# Side-chain edits in a nanobody directed at a Thiothrix DUF4189 protein

The target was a DUF4189 domain-containing protein from Thiothrix.

Target sequence: MLRLRTIAWLMSLSWLAMLPVSLAAKPAPAPANLIKVYKYQGSLQCQGGGEPLAKMRRQLIKRGVKVLAGQCGVDGLIYPAVCGAPDGHINIFTIQRQSLVKAQSQGFDLLRNLPDAQVTYCKPAP

Starting nanobody (VHH), numbered sequentially along the chain: QVQLVESGGGMVQPGGSLRLSCAASGFDFSTPTLSWVRRAPGKGPEWVSTIRPSGGTGNYADSVKGRFTISRDNAKNTLYLQMNSLKPEDTALYYCAAYDPGKRSLHWGQGTQVTVSS

This is the structural model for those sequences.
């Protein structure tokens, strides 16, 4: 009865030596190459105006930028309460990362450069 | 105590240039949005330009776009307005304004006079 216990110990050591090496490297996921960019609508306190989301989207598409989503927002900054001052309204677009330089040539910038930005409802069309 | 002190105003001929400064103290200058506002004789306040906390390209009123440049030096606690190609209609008292997010209040300087006369 004592001879069966010695064989069990030899099998357990052999089994531990055959454990698969854990590969700690995870494959890099194919990232969604999507970024958010913004441009000010150009609306003014007391005066309104500005370029609506849909018009700005068409301008990007005309320049060969694929636009996956569009949102209205604000920059989250506080302006002086003066008629003719900005109201902080922005248009936000989700685009492919490789399109960033084209978007920047049209006056867009990375949304992450506005850390206080918030998504809002779009203003109704006149 | 928050203080904003404008300087660099004066008399200049049309087509001339001036550089306005706004020296700030009593708050963290790196956090607010900063603005220039002007008031011409007999008129209400007119927004001129705004610059974000990090600096970079400012926003401008159409009447000054291409002629004026706003900038900030956060190390010197100073806001600037470079004014080129000045016109008689630029004659005004020029104020700097800063929003203090800690106090949730807008602060104004006393203004500096700019006079553009032919």
């Amino acid at each position: 009865m004592l001879r069966l216990r010695t064989i069990a110990w030899l099998m357990s050591l052999s089994w531990l030596a055959m454990l698969p090496v854990s590969l700690a490297a995870k494959p890099a996921p194919a990232p969604a190459n999507l970024i958010k960019v913004y441009k000010y609508q150009g609306s003014l306190q007391c005066q309104g105006g500005g370029e609506p989301l849909a018009k700005m989207r068409r301008q990007l598409i005309k320049r060969g930028v694929k636009v996956l989503a569009g949102q209205c927002g604000v920059d989250g900054l506080i302006y002086p309460a003066v008629c003719g001052a900005p109201d902080g309204h922005i248009n936000i677009f989700t685009i492919q990362r490789q399109s960033l330089v084209k978007a920047q040539s049209q006056g867009f910038d990375l949304l992450r450069n506005l850390p206080d930005a918030q998504v809002t409802y779009c203003k109704p069309a006149p | 105590q928050v203080q904003l002190v404008e300087s660099g105003g004066g008399m200049v001929q049309p087509g001339g240039s001036l550089r306005l400064s706004c020296a700030a103290s009593g708050f963290d200058f790196s956090t607010p949005t900063l603005s220039w506002v002007r008031r011409a004789p007999g008129k209400g306040p007119e927004w001129v330009s705004t610059i974000r906390p990090s600096g970079g390209t400012g926003n401008y009123a159409d009447s000054v776009k291409g002629r004026f440049t706003i900038s900030r030096d956060n190390a010197k606690n100073t806001l600037y307005l470079q004014m080129n190609s000045l016109k008689p209609e630029d004659t005004a008292l020029y104020y700097c304004a800063a929003y203090d997010p800690g106090k949730r209040s807008l602060h104004w300087g006393q203004g500096t006079q700019v006079t553009v006369s032919s």

All structures and binding effects described here were predicted by computation, and none was measured experimentally.

Step 1. With T50->Y + Y99->V, the nanobody was predicted to hold the target far more weakly. In the starting design, T50 in CDR2 lay against target Y79, and Y99 in CDR3 against target I78. The variant could not be placed reliably on the target, and the effects of enlarging one side chain and shrinking the other could not be separated. The starting design remained the parent, the best design so far.

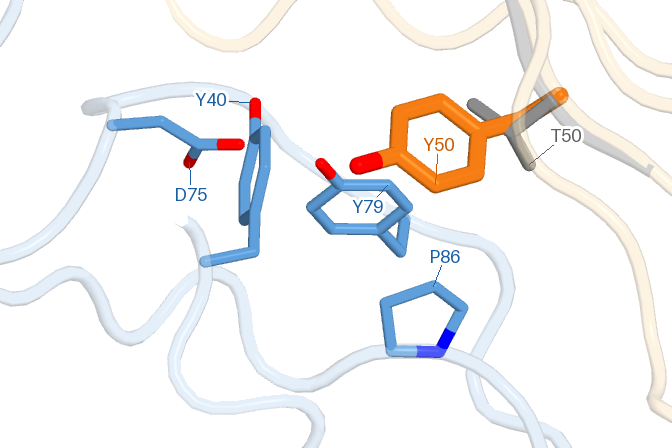
T50->Y superimposed on the parent's pose, with the old side chain in gray, the new one in orange and target Y40, D75, Y79 and P86 in blue. Only one of the repeated predictions is pictured each time, with dashes for its possible hydrogen bonds; the text goes by what most predictions agree on, which may be fewer bonds.

Step 2. Predicted affinity for the T50->F variant fell sharply. Phenylalanine replaced the small threonine beside target Y79, and again no dependable binding arrangement emerged. An aromatic ring at binder position 50 was thus damaging even with Y99 intact, probably for lack of room. The edit was discarded.

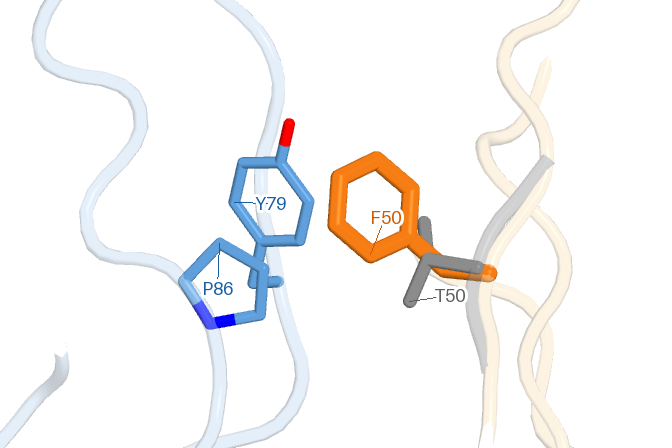
T50->F overlaid on the parent's pose, with target Y79 and P86.

Step 3. Here T50->R was examined, and modelled binding was greatly diminished. Arginine is flexible and charged, yet like the rings it left the binder's placement uncertain. Size was what these replacements had in common, which suggested that the space next to target Y79 suited a compact residue. T50 was retained.

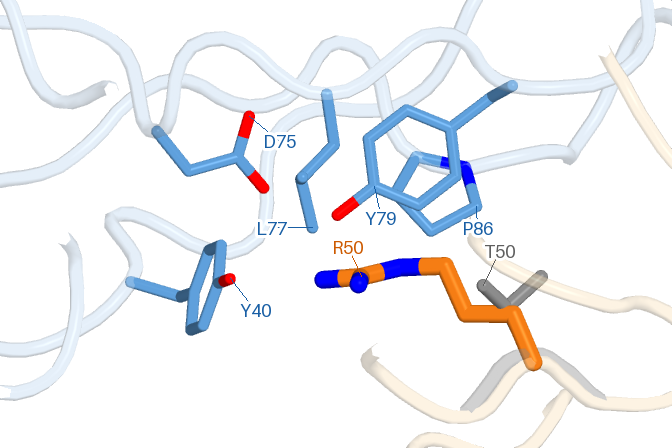
T50->R placed on the parent's pose, among target Y40, D75, L77, Y79 and P86.

Step 4. Put simply, T33->W made the binder stick far less tightly in the prediction. T33 in CDR1 had only grazed target L77 and I78, and the tryptophan variant gave no trustworthy complex. The indole may have been too bulky for this edge of the target loop, although no new contacts were available to confirm that. The parent was unchanged.

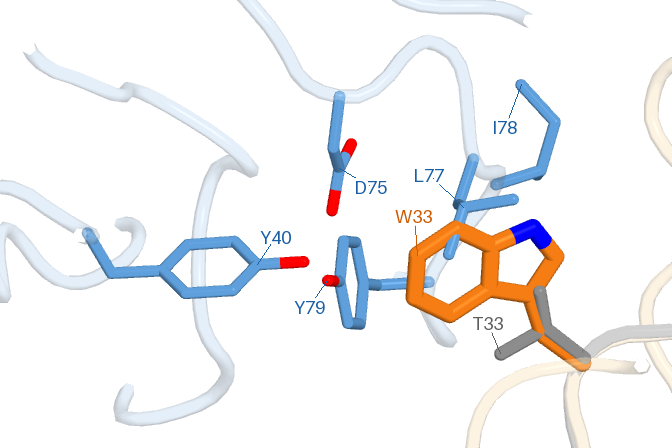
T33->W overlaid on the parent's pose, near target L77, I78 and Y79.

Step 5. With L106->Y, the target was expected to be held more tightly. Leucine at this CDR3 position had rested on target P80 alone. Tyrosine kept that contact, extended it to target Y79 and formed a hydrogen bond to the backbone of target I78. Aromatic rings generally sit well against proline, so either the broader packing or the new bond could have accounted for the gain. This variant became the parent.

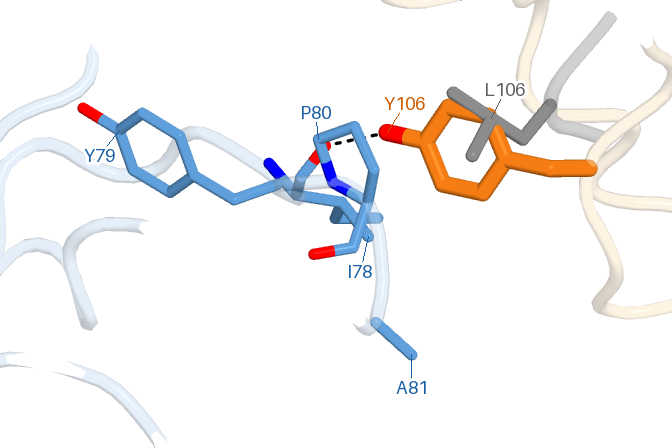
L106->Y beside target I78, Y79, P80 and A81.

Step 6. Computed affinity for the Y106->F variant stayed about the same. Removing the hydroxyl abolished the hydrogen bond to the target backbone, while the ring lay along target I78, Y79 and P80. The earlier advantage over leucine therefore seemed to owe more to the aromatic surface than to the bond. The parent kept Y106.

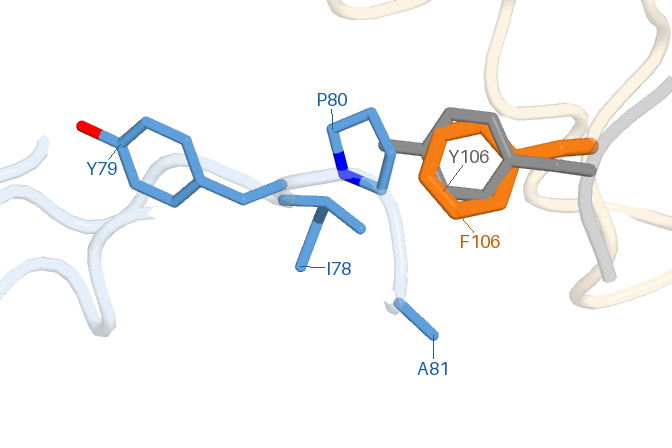
Y106->F alongside target I78, Y79, P80 and A81.

Step 7. When P32->L was examined, predicted binding was enhanced. Neither residue at this CDR1 position made lasting contact with the target, and a salt bridge between binder R52 and target D116 was lost, so the contacts did not explain the result. Proline restricts the backbone, and its removal may have let the loop settle differently. L32 was carried forward.

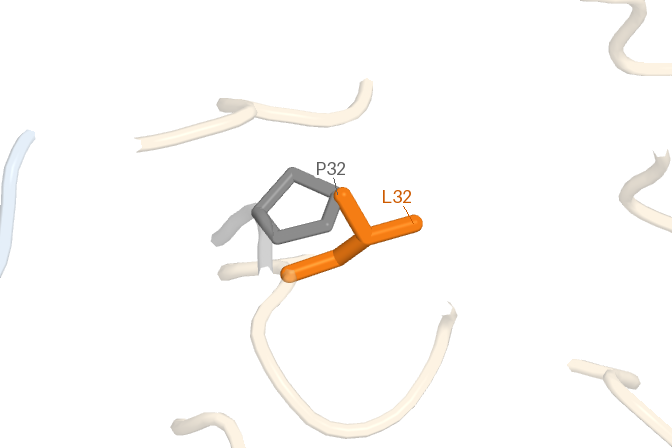
P32->L, with no target residue near enough to be drawn.

Step 8. In short, R52->K made the modelled binder stick less tightly. In the parent, R52 in CDR2 leaned on target P115, whereas lysine only brushed target L77, N113 and P115. Since the positive charge was preserved, the loss plausibly reflected the packing that arginine had supplied. The edit was not kept.

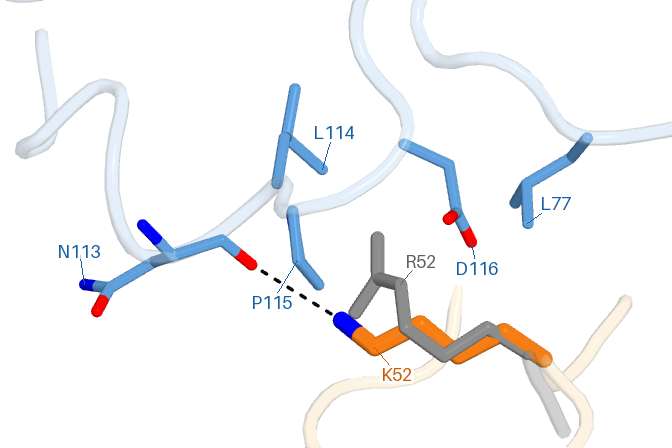
R52->K near target L77, N113, P115 and D116.

Step 9. With R52->S in place, a tighter hold on the target was predicted. Serine gave up the contact with target P115 and hydrogen-bonded to target D116. Elsewhere, binder T33 came to rest on target I78, and binder T50 and T57 on target L77, although binder V37 parted from target P80. Removing a long side chain may have allowed CDR1 and CDR2 to approach the hydrophobic loop more closely, which lysine would not have done. This variant became the parent.

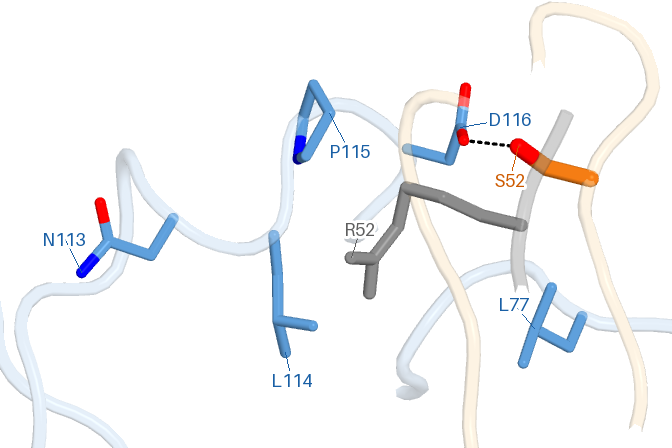
R52->S with target L77, N113, L114, P115 and D116.

Step 10. Predicted affinity for the T33->Y + T57->Y variant went up. Y33 touched target L77 as well as I78. In CDR2, Y57 stayed against target L77, reached target L114, and exchanged the threonine's hydrogen bond to target D116 for one to target Y40. In the binder framework, V37 regained target P80 and W108 met target V82. Against this, binder S52 and Y106 lost their hydrogen bonds to target D116 and the I78 backbone, respectively, and binder N59 no longer packed against target Y79. Wider coverage of nonpolar surface may have outweighed these losses, but neither edit could be credited alone. Both were carried forward.

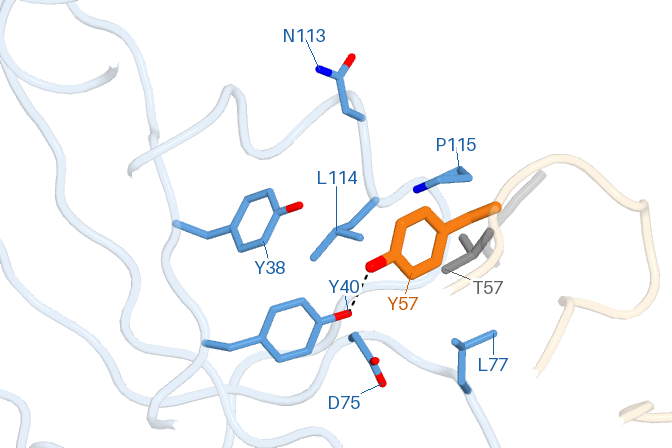
T57->Y among target Y38, Y40, L77 and L114.

Step 11. Y106->W was examined next, and computed binding was essentially unaffected. In this parent, Y106 made only glancing contact with the target stretch from I78 to A81. Tryptophan sat more fully on target I78, Y79 and P80, but the nearby binder W108 lost target V82. The gain and the loss may have offset each other, and Y106 stayed.

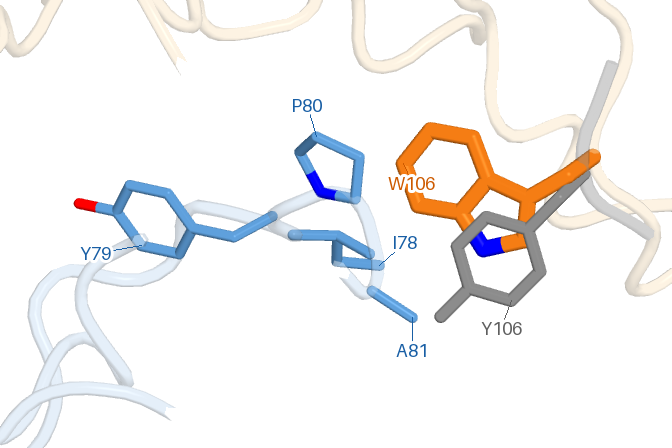
Y106->W next to target I78, Y79, P80 and A81.

Step 12. Put simply, N59->W was predicted to make the binder stick much less tightly. N59 in CDR2 had lain against target Y40 and hydrogen-bonded to target Y79. Tryptophan contacted target Y40, L77 and L114 but lacked that bond. Binder Y57 gained target P115 while losing both its bond to Y40 and its contact with L114, and binder V37 lost target V82. The indole apparently competed with Y57 for the same surface, at the cost of well-placed polar interactions. N59 was retained.

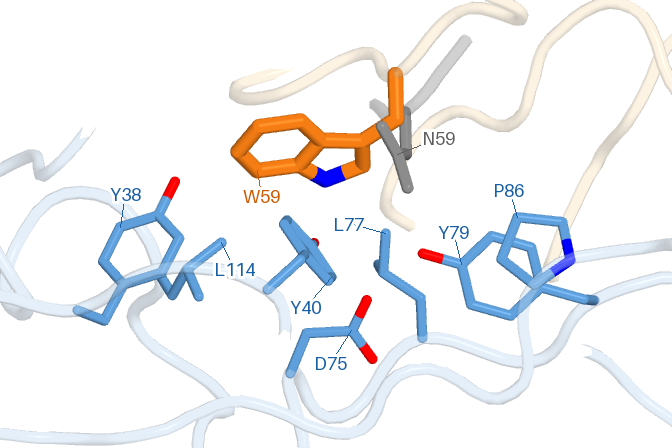
N59->W among target Y40, L77, Y79 and L114.

Step 13. With S52->T, the target was expected to be held about equally tightly. Serine now only skimmed target L77 and D116, and threonine, with its extra methyl group, made firmer contact with L77. That this brought no clear benefit suggested that a short side chain mattered more here than any particular contact. The parent kept S52.

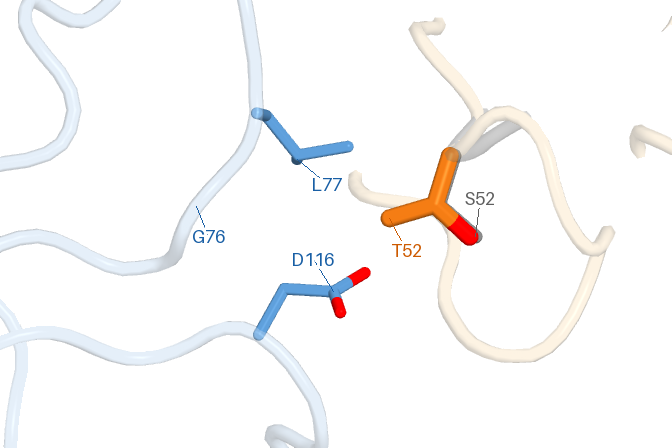
S52->T beside target G76, L77 and D116.

Step 14. Modelled affinity for the I51->M variant showed little change. Isoleucine and methionine at this CDR2 position both made only marginal contact with target L77. Exchanging a branched hydrophobic side chain for a flexible one presumably altered little of the surface presented to the target, and the edit was set aside.

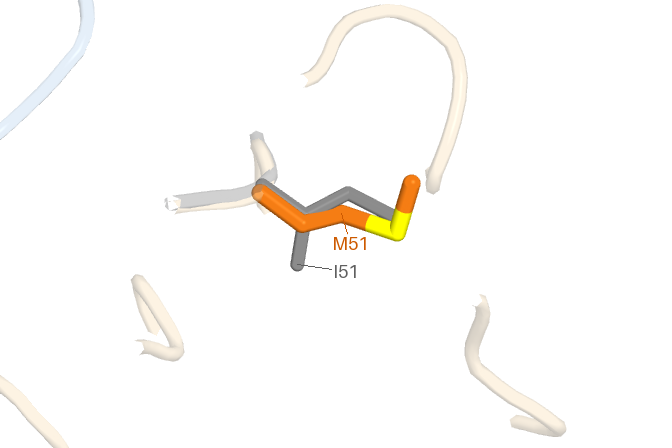
I51->M, with no target residue within drawing distance.

Step 15. Here Y33->D was examined, and predicted binding was much the same. Aspartate lost the tyrosine's contact with target L77, but stayed against target I78 and hydrogen-bonded to its backbone. Binder Y106 also packed against I78 and recovered its own backbone bond, and binder Y57 reached target D75, while binder V37 lost target P80. The new interactions appeared to compensate for the missing ring, so an aromatic residue was not essential at position 33. Y33 remained in the parent.

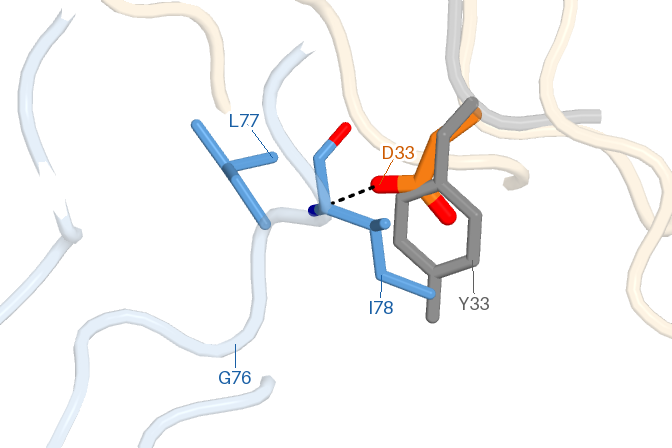
Y33->D alongside target G76, L77 and I78.

Step 16. In brief, S52->K + N59->M made the binder stick far less tightly in the model. Where serine had scarcely reached the target, K52 formed a salt bridge with target D116. M59 lay against target Y40 and L77, without the asparagine's hydrogen bond to target Y79. Binder T50 and Y57 both came away from L77, and Y57 lost its bond to Y40. Either edit could have been responsible, since lysine at position 52 and the replacement of N59 had each fared poorly before. Neither was kept.

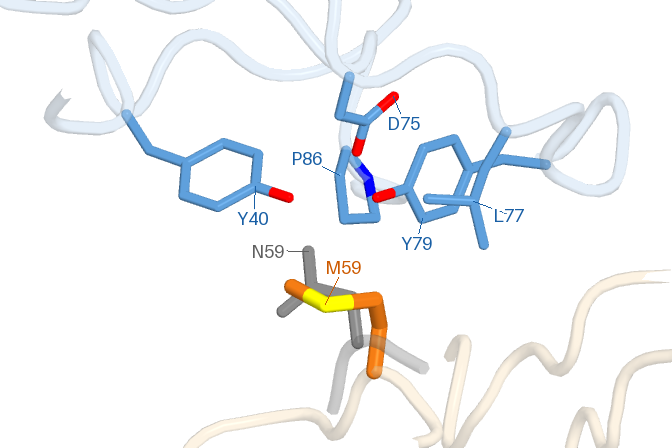
N59->M with target Y40, D75, L77, Y79 and P86.

Step 17. With I51->V, the predicted hold on the target was about as tight as before. Valine, like isoleucine, hardly touched target L77. Together with the methionine variant, this suggested that binder position 51 tolerated modest hydrophobic changes because it contributed little directly to the interface. I51 was retained.

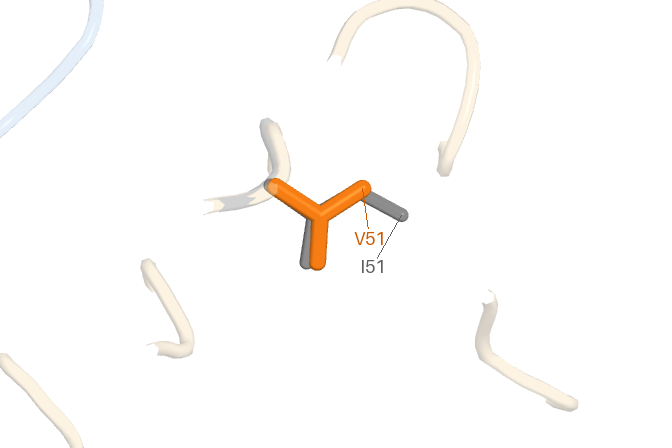
I51->V, with no target residue close enough to appear.

Step 18. Computed affinity for the Y57->F variant stayed roughly level. Phenylalanine preserved the packing against target L77 and L114 but could not hydrogen-bond to target Y40. As at position 106, the hydroxyl appeared dispensable, so the loss of this bond was unlikely by itself to explain steps 12 and 16. The parent kept Y57.

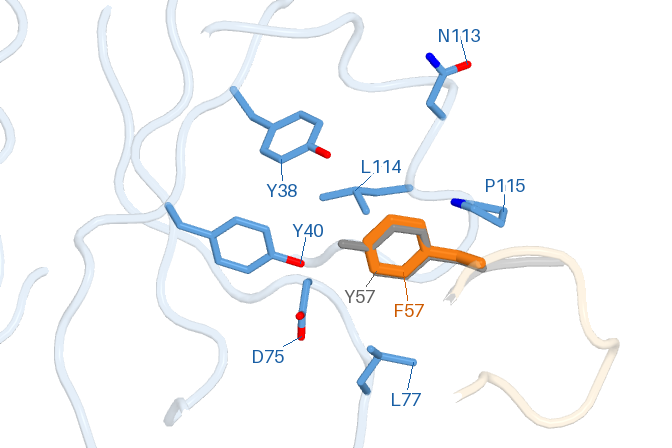
Y57->F among target Y38, Y40, L77 and L114.

The best design overall was the parent established in step 10, which carried P32->L + T33->Y + R52->S + T57->Y + L106->Y. It was predicted to bind far better than the starting design, and its interface was modelled with confidence.

Final sequence: QVQLVESGGGMVQPGGSLRLSCAASGFDFSTLYLSWVRRAPGKGPEWVSTISPSGGYGNYADSVKGRFTISRDNAKNTLYLQMNSLKPEDTALYYCAAYDPGKRSYHWGQGTQVTVSS

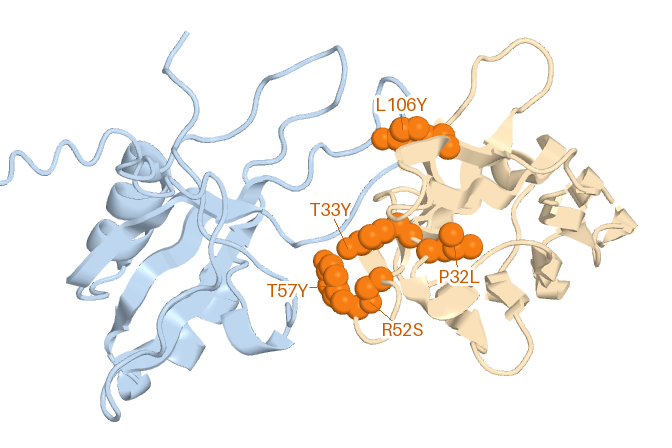
The whole final complex, with the target in pale blue, the binder in pale orange and the side chains that differ from the start as orange spheres.

Taken together, the predictions favored a binder that covered the target loop from L77 to P86 with aromatic and other nonpolar surface. Binder Y33 and Y99 met target I78, while binder S35, V37, P45 and W108 between them covered target P80 and V82, and binder W47 spanned target Y79, P80, A85 and P86. S35 and these framework residues were never varied, and Y99 never alone, so their roles were inferred from contacts.

In CDR2, the predictions favored a compact threonine at position 50 against target L77 and Y79, a short serine or threonine at 52, and asparagine at 59, where it could hydrogen-bond to target Y79. Tyrosine and phenylalanine served about equally at 57, over target L77 and L114. Elsewhere in the binder, an aromatic ring was preferred to leucine at 106, and leucine to proline at 32, the latter without steady target contact. Position 33 accepted tyrosine or aspartate, and position 51 accepted isoleucine, methionine or valine.

The predictions disfavored large side chains at binder position 50, long basic ones at 52, and tryptophan at 59 or, at least in the starting design, at 33. An added salt bridge or hydrogen bond was no assurance of tighter predicted binding, and the favored side chains were generally those that fitted around the target's hydrophobic loop without displacing their neighbors.